Biochemist: What surface does this 125-residue nanobody cover on its target, a Staphylococcus protein with a ribosomal protein eL8/eL30/eS12/Gadd45 domain?

The target: MNQQQILNFLGLAMRAGKVKTGESVILAELKKHRLKLVLIASDASDNTKNNLINKCHSYQTPYRIISHRDDLGDALGKSARVNIGITDQGFAKKLMSMIDE

The starting nanobody: EVQLQASGGGFVQPGGSLRLSCAASGYTFDIYPMGWFRQAPGKEREFVSAIYPPPDSTTYYADSVKGRFTISRDNSKNTVYLQMNSLRAEDTATYYCAPKLNHTGRRDSSYYDYWGQGTQVTVSS

Here is the predicted structure of the unmutated complex.
């Protein structure tokens, strides 16, 4: 799948109420095992990536590094976003399939 | 600078086995997928296998190698392995490893920017 198709599907997940964003929200949802996938912007700093990835690893939550912060924000109808959480297993599995393809 | 050293190739009879290694440096190995591709003379580079990082550590295989090849990784050694069993003449190629520094599009070699010299695998009776 190309990047635009992935971003379009992310927008669908947002409209379905299956997306969380914001660092404090993502961390809280990770601790409660409510996230099925975390998306991380490719242009996030190495420190930001490593910190979030360590948390994903600690809470056994898959992650993918994709896109850029402005494109991720635009897909959600929001400002730039470096971290995005998917709360639904079905949307998460489909997103991973599209990203990995 | 990203550096990739593939090794473990050689000459083997059909039905034999080889284990390839790919030592990587110059980037954060632990957070990116690694792919294996191969190229026979006169053919295009084709996808063989990929492994994604923990925690899910998902593996992918080209249909032509499923059940015969196994990819694995050792993050403590920054190394990816390809165990190749039941080798066939059609597996003869130079095998390349490459990191995927954006997680999108595992099968398309144009999304991989860094390639080493590869290692030659020759399967012949």
């Amino acid at each position: 799948m190309n990047q635009q198709q992935i971003l379009n599907f992310l927008g669908l997940a947002m409209r379905a109420g299956k997306v969380k964003t914001g660092e404090s929200v993502i961390l809280a949802e990770l601790k409660k095992h409510r996230l099925k996938l975390v998306l991380i912007a490719s242009d996030a700093s190495d420190n930001t990536k490593n910190n979030l990835i360590n948390k994903c690893h600690s809470y056994q939550t898959p992650y993918r590094i994709i896109s850029h912060r402005d494109d991720l924000g635009d897909a959600l109808g929001k400002s730039a976003r470096v971290n995005i959480g998917i709360t639904d297993q079905g949307f998460a599995k489909k997103l991973m399939s599209m990203i990995d393809e | 600078e990203v550096q990739l050293q593939a090794s473990g190739g050689g000459f083997v009879q059909p039905g034999g086995s080889l284990r390839l290694s790919c030592a990587a440096s110059g980037y954060t190995f632990d957070i990116y997928p690694m792919g294996w591709f191969r190229q026979a003379p006169g053919k295009e580079r084709e996808f063989v296998s990929a492994i994604y990082p923990p925690p899910d550590s998902t593996t992918y295989y080209a249909d032509s190698v499923k059940g015969r090849f196994t990819i694995s990784r050792d993050n403590s050694k920054n190394t990816v392995y390809l165990q190749m069993n039941s080798l066939r003449a059609e597996d003869t190629a130079t095998y390349y490893c490459a990191p995927k520094l954006n997680h999108t599009g595992r099968r398309d070699s144009s999304y991989y920017d860094y390639w080493g010299q590869g290692t030659q695998v020759t399967v012949s009776s």

Structural biologist: It covers the target strand from Y63 to I65, the loop before it, nearby S42 and I53, and the C-terminal stretch from I99 to E101. Numbering is sequential along each chain, with no antibody scheme. All structures and outcomes here are computed predictions, and none is a measurement.

Biochemist: Each variant puts one nanobody substitution into the best design so far, the incumbent. What about R107I, in CDR3, where the arginine forms a salt bridge with target E101?

Structural biologist: It is a predicted loss. The variant cannot be placed reliably on the target. Isoleucine has no charge to offer the glutamate, which probably costs the loop an anchor.

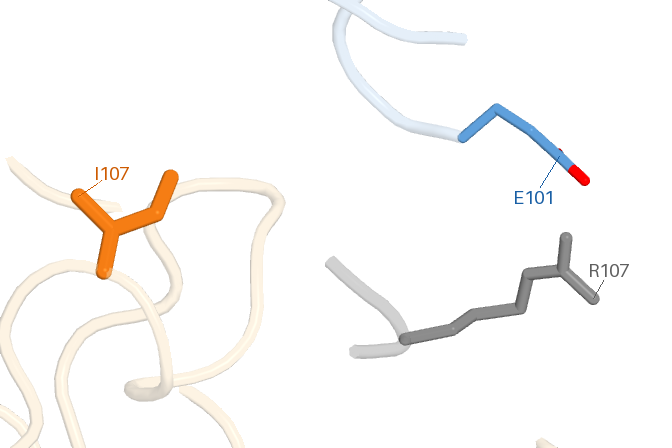
R107I overlaid on the earlier pose near target E101, with the old side chain gray, the new one orange and target residues blue. Only one of the repeated predictions is pictured each time, with dashes for its possible hydrogen bonds; only those that persist from model to model count as bonds in the text.

Biochemist: In CDR1, Y32 rests against target I65. How does Y32V fare?

Structural biologist: The calculation disfavors it, and the binding mode becomes uncertain. Valine is hydrophobic but may be too short to replace the ring.

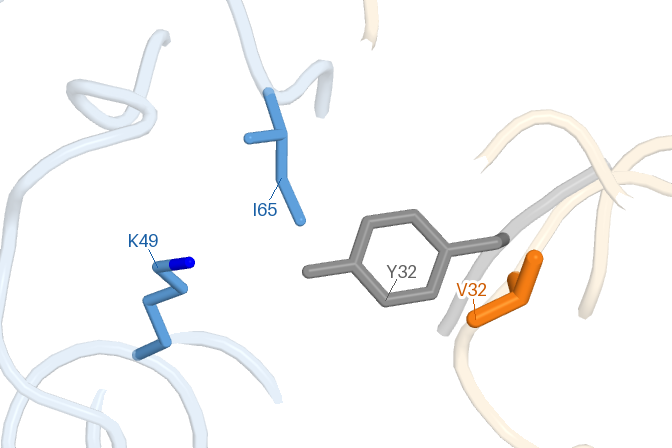
Y32V with target K49 and I65.

Biochemist: D56 in CDR2 touches target P62 and forms a salt bridge with target R64. What does D56I do?

Structural biologist: It is predicted to diminish binding. No dependable pose emerges, plausibly because a hydrocarbon side chain leaves the arginine without its countercharge.

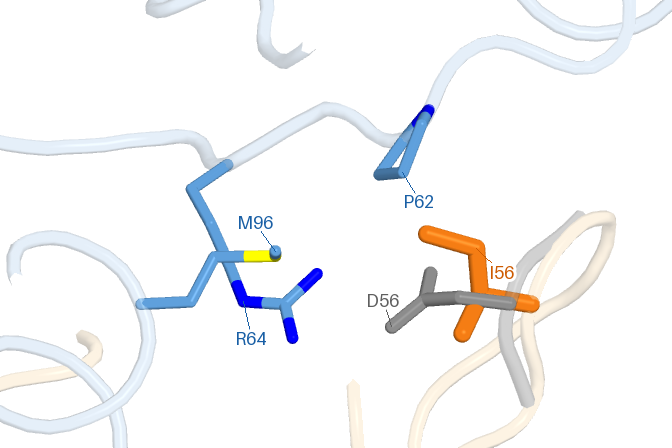
D56I overlaid on the earlier pose, with target P62, R64 and M96.

Biochemist: Y52, also in CDR2, lies against target R64 and D100. And Y52Q?

Structural biologist: A predicted loss, with the docking left in doubt. Glutamine can form hydrogen bonds, but it lacks the broad aromatic face that likely suits an arginine neighbor.

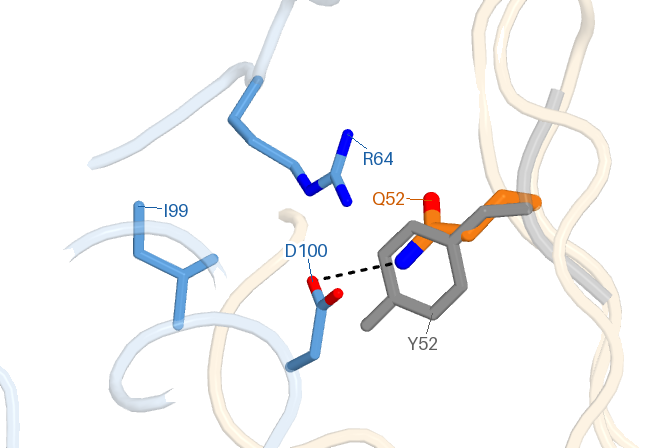
Y52Q with target R64, I99 and D100.

Biochemist: T58 in CDR2 only grazes target R64. What happens with T58K?

Structural biologist: That is a predicted gain, and it becomes the incumbent. The lysine brushes both R64 and D100 on the target. Attraction to the aspartate may help, though such light contacts make that tentative.

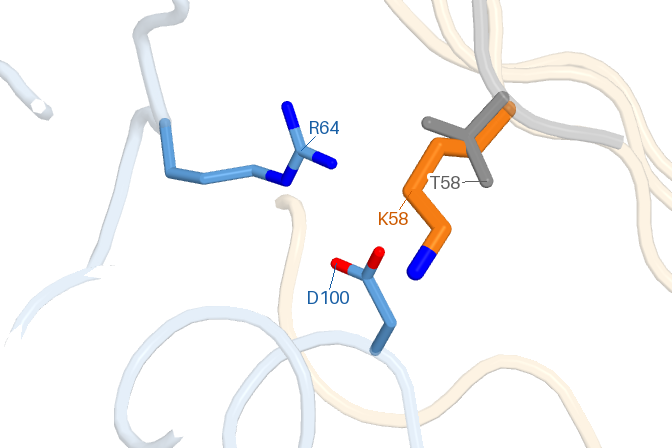
T58K with target R64 and D100.

Biochemist: H103 in CDR3 lies along target Y63, R64 and I65, hydrogen bonding to the I65 backbone, including through its own main chain. How about H103N?

Structural biologist: The calculation is essentially indifferent, so the incumbent stays. Asparagine gives up target Y63 but keeps the other two contacts and the hydrogen bonds, while some contacts elsewhere are traded. A compact polar side chain seems able to do much of the histidine's job.

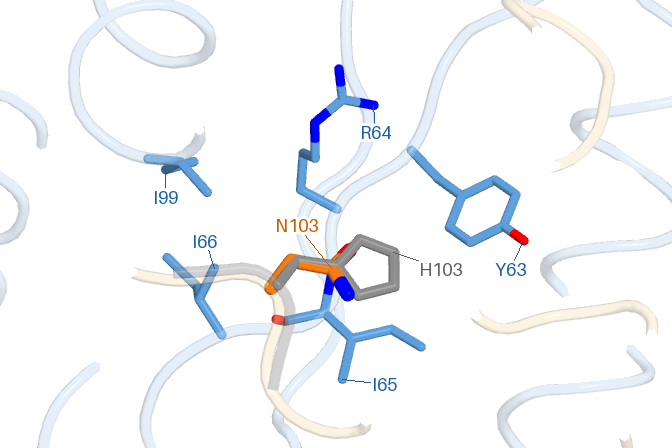
H103N with target Y63, R64, I65, I66 and I99.

Biochemist: P55 in CDR2 nestles against target Q60, T61, P62 and Y63. What comes of P55L?

Structural biologist: It is disfavored by the calculation. Leucine retains target Q60 and Y63 and reaches C56 and H57, but leaves T61 and P62. Nanobody D56 also loses target P62, and nanobody K58 ends up near the like charge of target R64. Proline's compact, rigid ring probably fits this bend better.

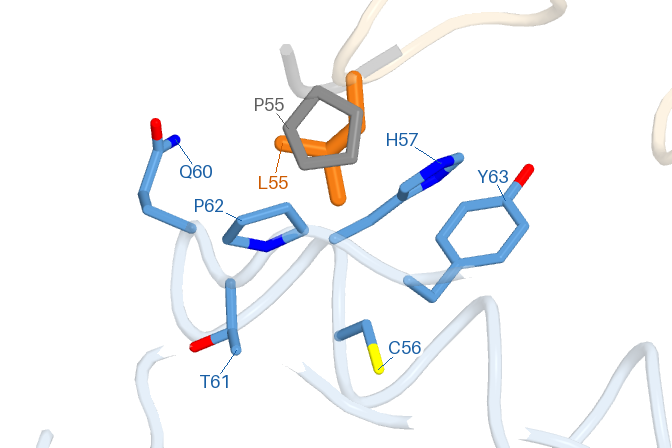
P55L with target C56, H57 and Q60 through Y63.

Biochemist: Back at Y52, beside target R64 and D100, what does Y52L give?

Structural biologist: Binding is predicted to diminish, and the nanobody finds no convincing placement. Hydrophobic bulk alone apparently cannot stand in for tyrosine.

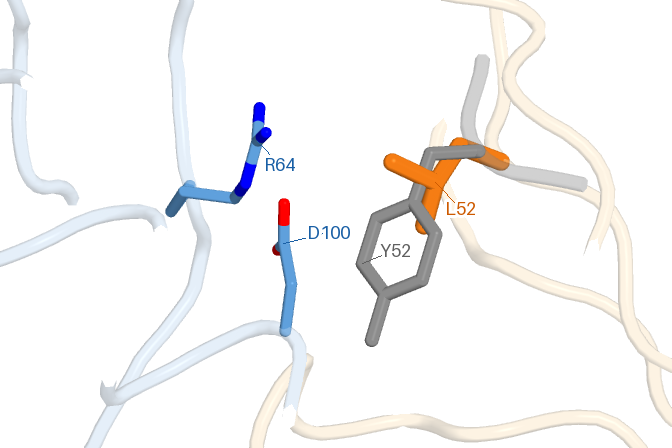
Y52L with target R64 and D100.

Biochemist: Y111 in CDR3 has no consistent contact with the target. What about Y111E?

Structural biologist: The calculation favors it, so it joins T58K in the incumbent. The glutamate makes no steady contact either. Nanobody T104 now meets target I66, while hydrogen bonds from nanobody N102 to target S42 and from nanobody R106 to target E101 disappear. These changes do not clearly explain the gain.

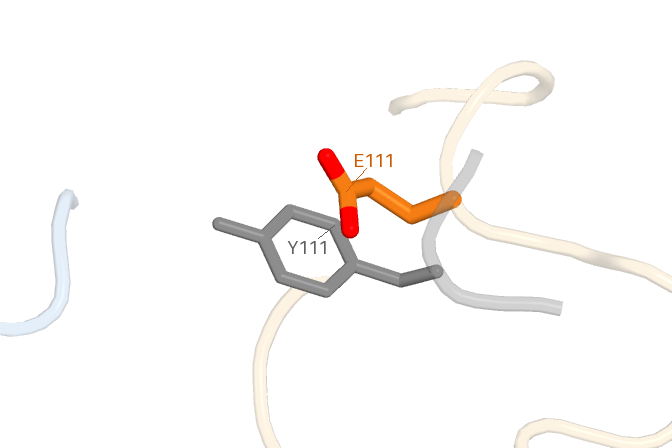
Y111E, with no target residue close enough to draw.

Biochemist: What if D56, the partner of target P62 and R64, is changed by D56F?

Structural biologist: The result is a large predicted loss, with no trustworthy pose. A ring can stack against arginine, but here it seems no replacement for a small, charged carboxylate.

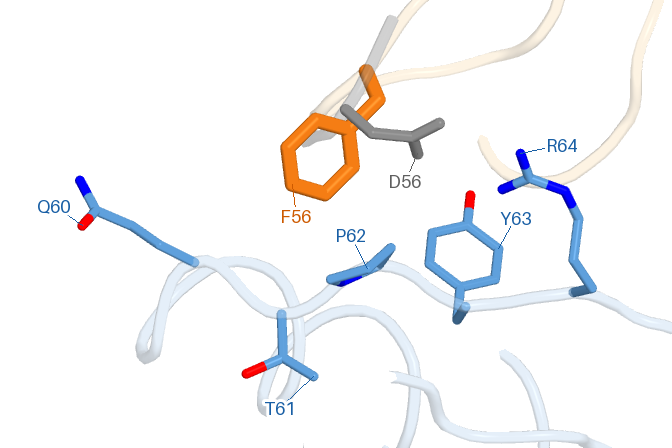
D56F with target Q60 through R64.

Biochemist: In the incumbent, N102 of CDR3 only skims target S42 and I65. How does N102M do?

Structural biologist: It is predicted to diminish binding. Methionine settles against target S42 and H68, but the pose shifts. Although CDR1 gains contacts, nanobody G105 and R106 lose their backbone hydrogen bonds to target I99 and D100. The longer side chain may win local contact at the expense of the loop's alignment.

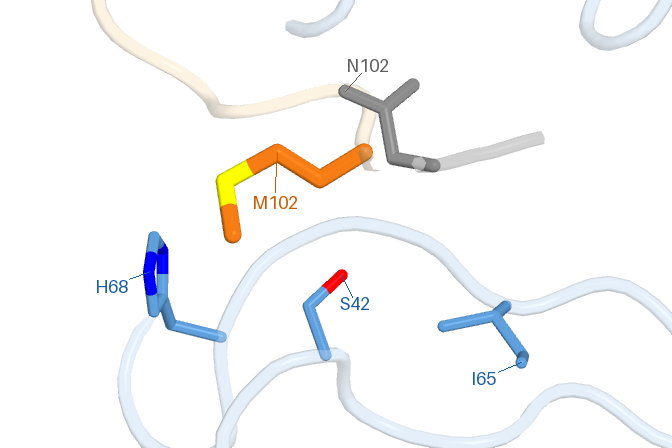
N102M with target S42, I65 and H68.

Biochemist: P33 in CDR1 makes no lasting contact with the target. What is the verdict on P33A?

Structural biologist: It is predicted to boost binding greatly, and is carried forward. Alanine has no steady contact of its own. However, nanobody P53 now meets target Y63, and the N102 and R106 hydrogen bonds to target S42 and E101 return, while nanobody T104 leaves target I66. Removing proline's backbone constraint may let the neighboring loops settle better.

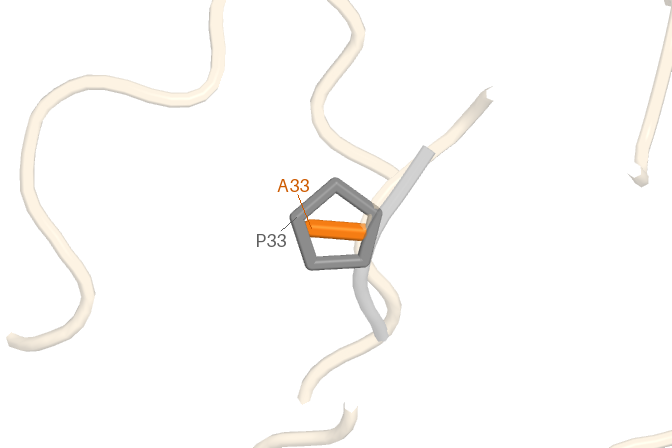
P33A, with no target residue near enough to show.

Biochemist: P55 still sits against target Q60 through Y63. And P55T?

Structural biologist: The calculation strongly disfavors it. Threonine keeps only target Y63. Nanobody P54 loses target H57, and even the salt bridge between nanobody R107 and target E101 goes. Together with leucine, this suggests that proline supplies both a matching shape and a loop conformation that supports other contacts.

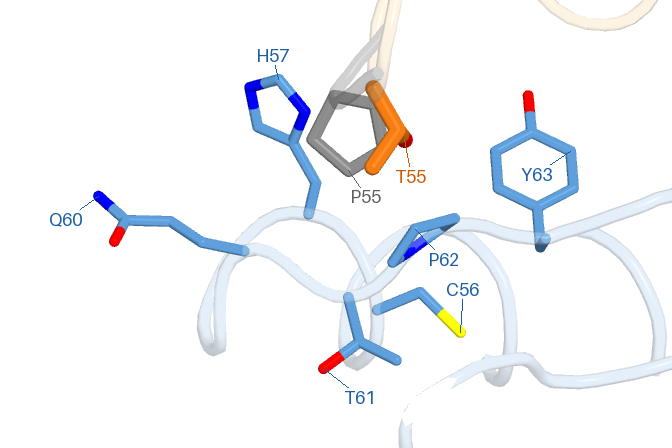
P55T with target C56, H57 and Q60 through Y63.

Biochemist: What does H103Y do where the histidine lines target Y63 to I65 and bonds to the I65 backbone?

Structural biologist: It brings a large predicted loss, and the pose is no longer well defined. Since asparagine is tolerated, the larger tyrosine probably crowds the strand and disrupts the backbone pairing.

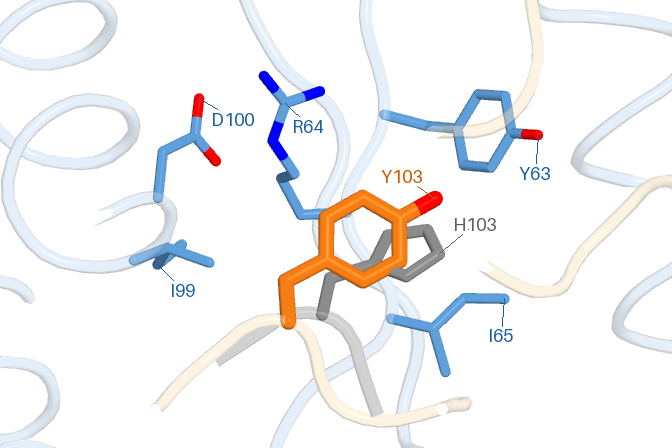
H103Y with target Y63, R64, I65, I99 and D100.

Biochemist: How does D56L fare, again replacing the aspartate that engages target P62 and R64?

Structural biologist: Predicted binding falls sharply. Leucine merely grazes target R64, with neither the salt bridge nor the P62 contact, and nanobody P53 and N102 lose their partners too. It resembles aspartate in shape, so the missing charge is the likeliest cause, as with isoleucine and phenylalanine.

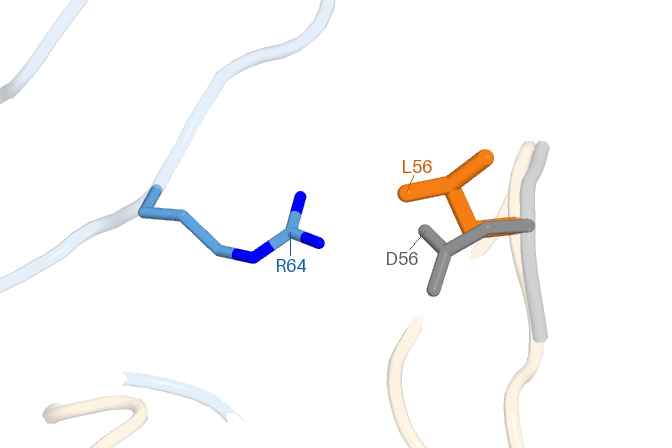
D56L near target R64, with the old binder overlaid on the new pose.

Biochemist: And Y52E, in place of the ring against target R64 and D100?

Structural biologist: That is heavily disfavored by the calculation, which settles on no reliable arrangement. Glutamate might pair with the arginine, but it would also face the aspartate's negative charge. The missing ring is probably the problem it shares with the other replacements.

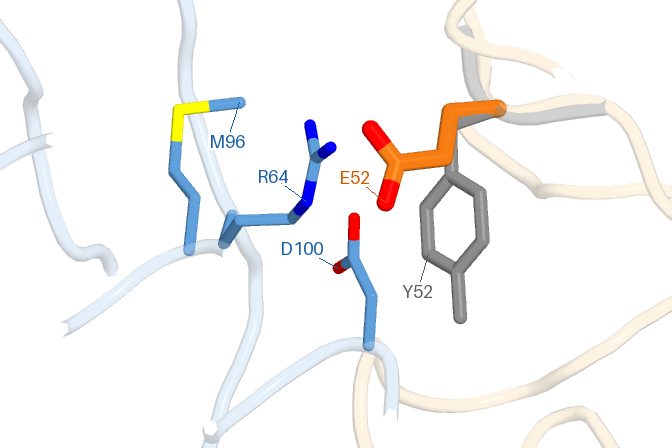
Y52E overlaid on the earlier pose, with target R64, M96 and D100.

Biochemist: R106 in CDR3 makes main-chain hydrogen bonds with target D100 and E101, bonds further to the D100 backbone, and leans on E101. What about R106Y?

Structural biologist: Predicted binding is about unchanged, and the incumbent stands. Tyrosine keeps the main-chain bond to target D100 and lies against both acidic residues. The other hydrogen bonds go, but nanobody G105 gains one to target D100. Backbone pairing seems to matter more here than positive charge.

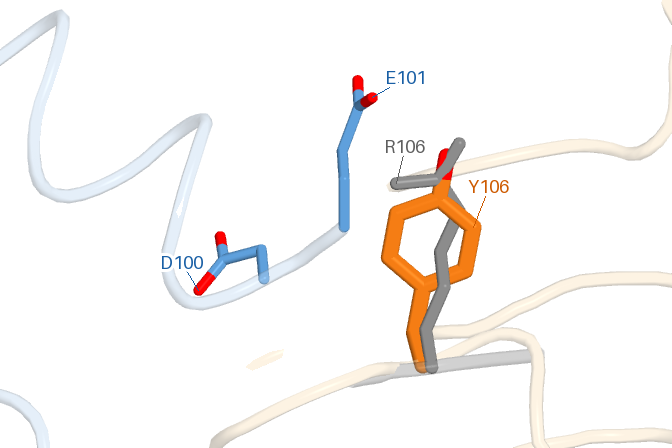
R106Y with target D100 and E101.

Biochemist: What follows from Y52N, at the tyrosine contacting target R64 and D100?

Structural biologist: A large predicted loss follows, with no credible docking. The short amide presumably cannot span the two residues as the ring does.

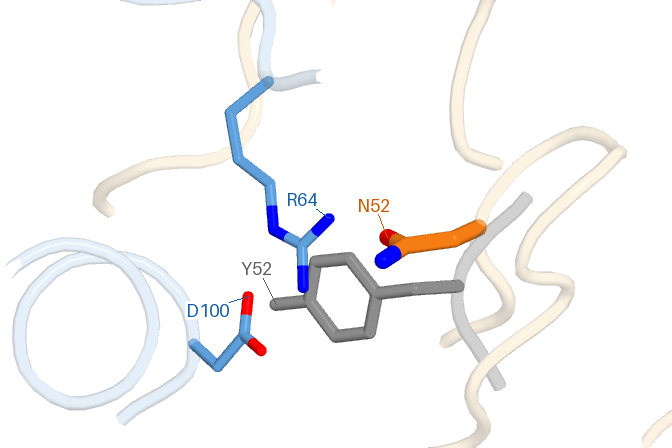
Y52N with target R64 and D100.

Biochemist: G105 in CDR3 shares a main-chain hydrogen bond with target I99. How does G105M turn out?

Structural biologist: It is predicted to diminish binding severely. Methionine makes only glancing contact with target M1, N2, I99 and E101. The I99 bond is gone, as are the main-chain bonds of nanobody R106 and the salt bridge of nanobody R107, despite new CDR1 contacts. Glycine's small size and flexibility probably let this loop hug the target's C-terminus.

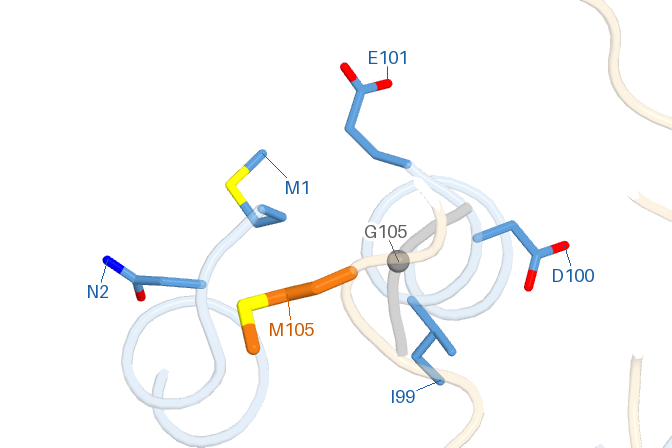
G105M with target M1, N2, I99, D100 and E101.

Biochemist: Which design is best overall?

Structural biologist: The one carrying P33A, T58K and Y111E. It shows a large predicted gain over the start, and its interface is modelled with confidence.

Its sequence: EVQLQASGGGFVQPGGSLRLSCAASGYTFDIYAMGWFRQAPGKEREFVSAIYPPPDSKTYYADSVKGRFTISRDNSKNTVYLQMNSLRAEDTATYYCAPKLNHTGRRDSSEYDYWGQGTQVTVSS

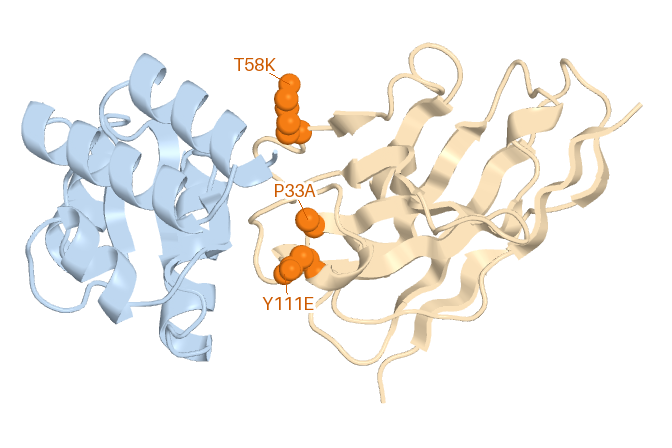
The final complex, with the target pale blue, the nanobody pale orange and the side chains that differ from the start as orange spheres.

Biochemist: So what does this target want from a binder?

Structural biologist: Around target R64, the predictions favor tyrosine at nanobody position 52 and aspartate at 56, with proline at 55 fitting the preceding target loop. Along the target strand, they favor a modest polar residue at nanobody 103, histidine or asparagine, that preserves backbone pairing. At the target's C-terminus, they favor nanobody G105, main-chain bonding from position 106, where arginine or tyrosine serves, and R107 opposite target E101. Nanobody I31 and Y60 also contribute contacts, but neither is varied here.

The predicted gains come from positions with little or no direct contact: nanobody A33, K58 and E111. The predictions argue against removing either salt bridge, giving up tyrosine at 32 or 52, replacing P55, or adding bulk at 102, 103 or 105.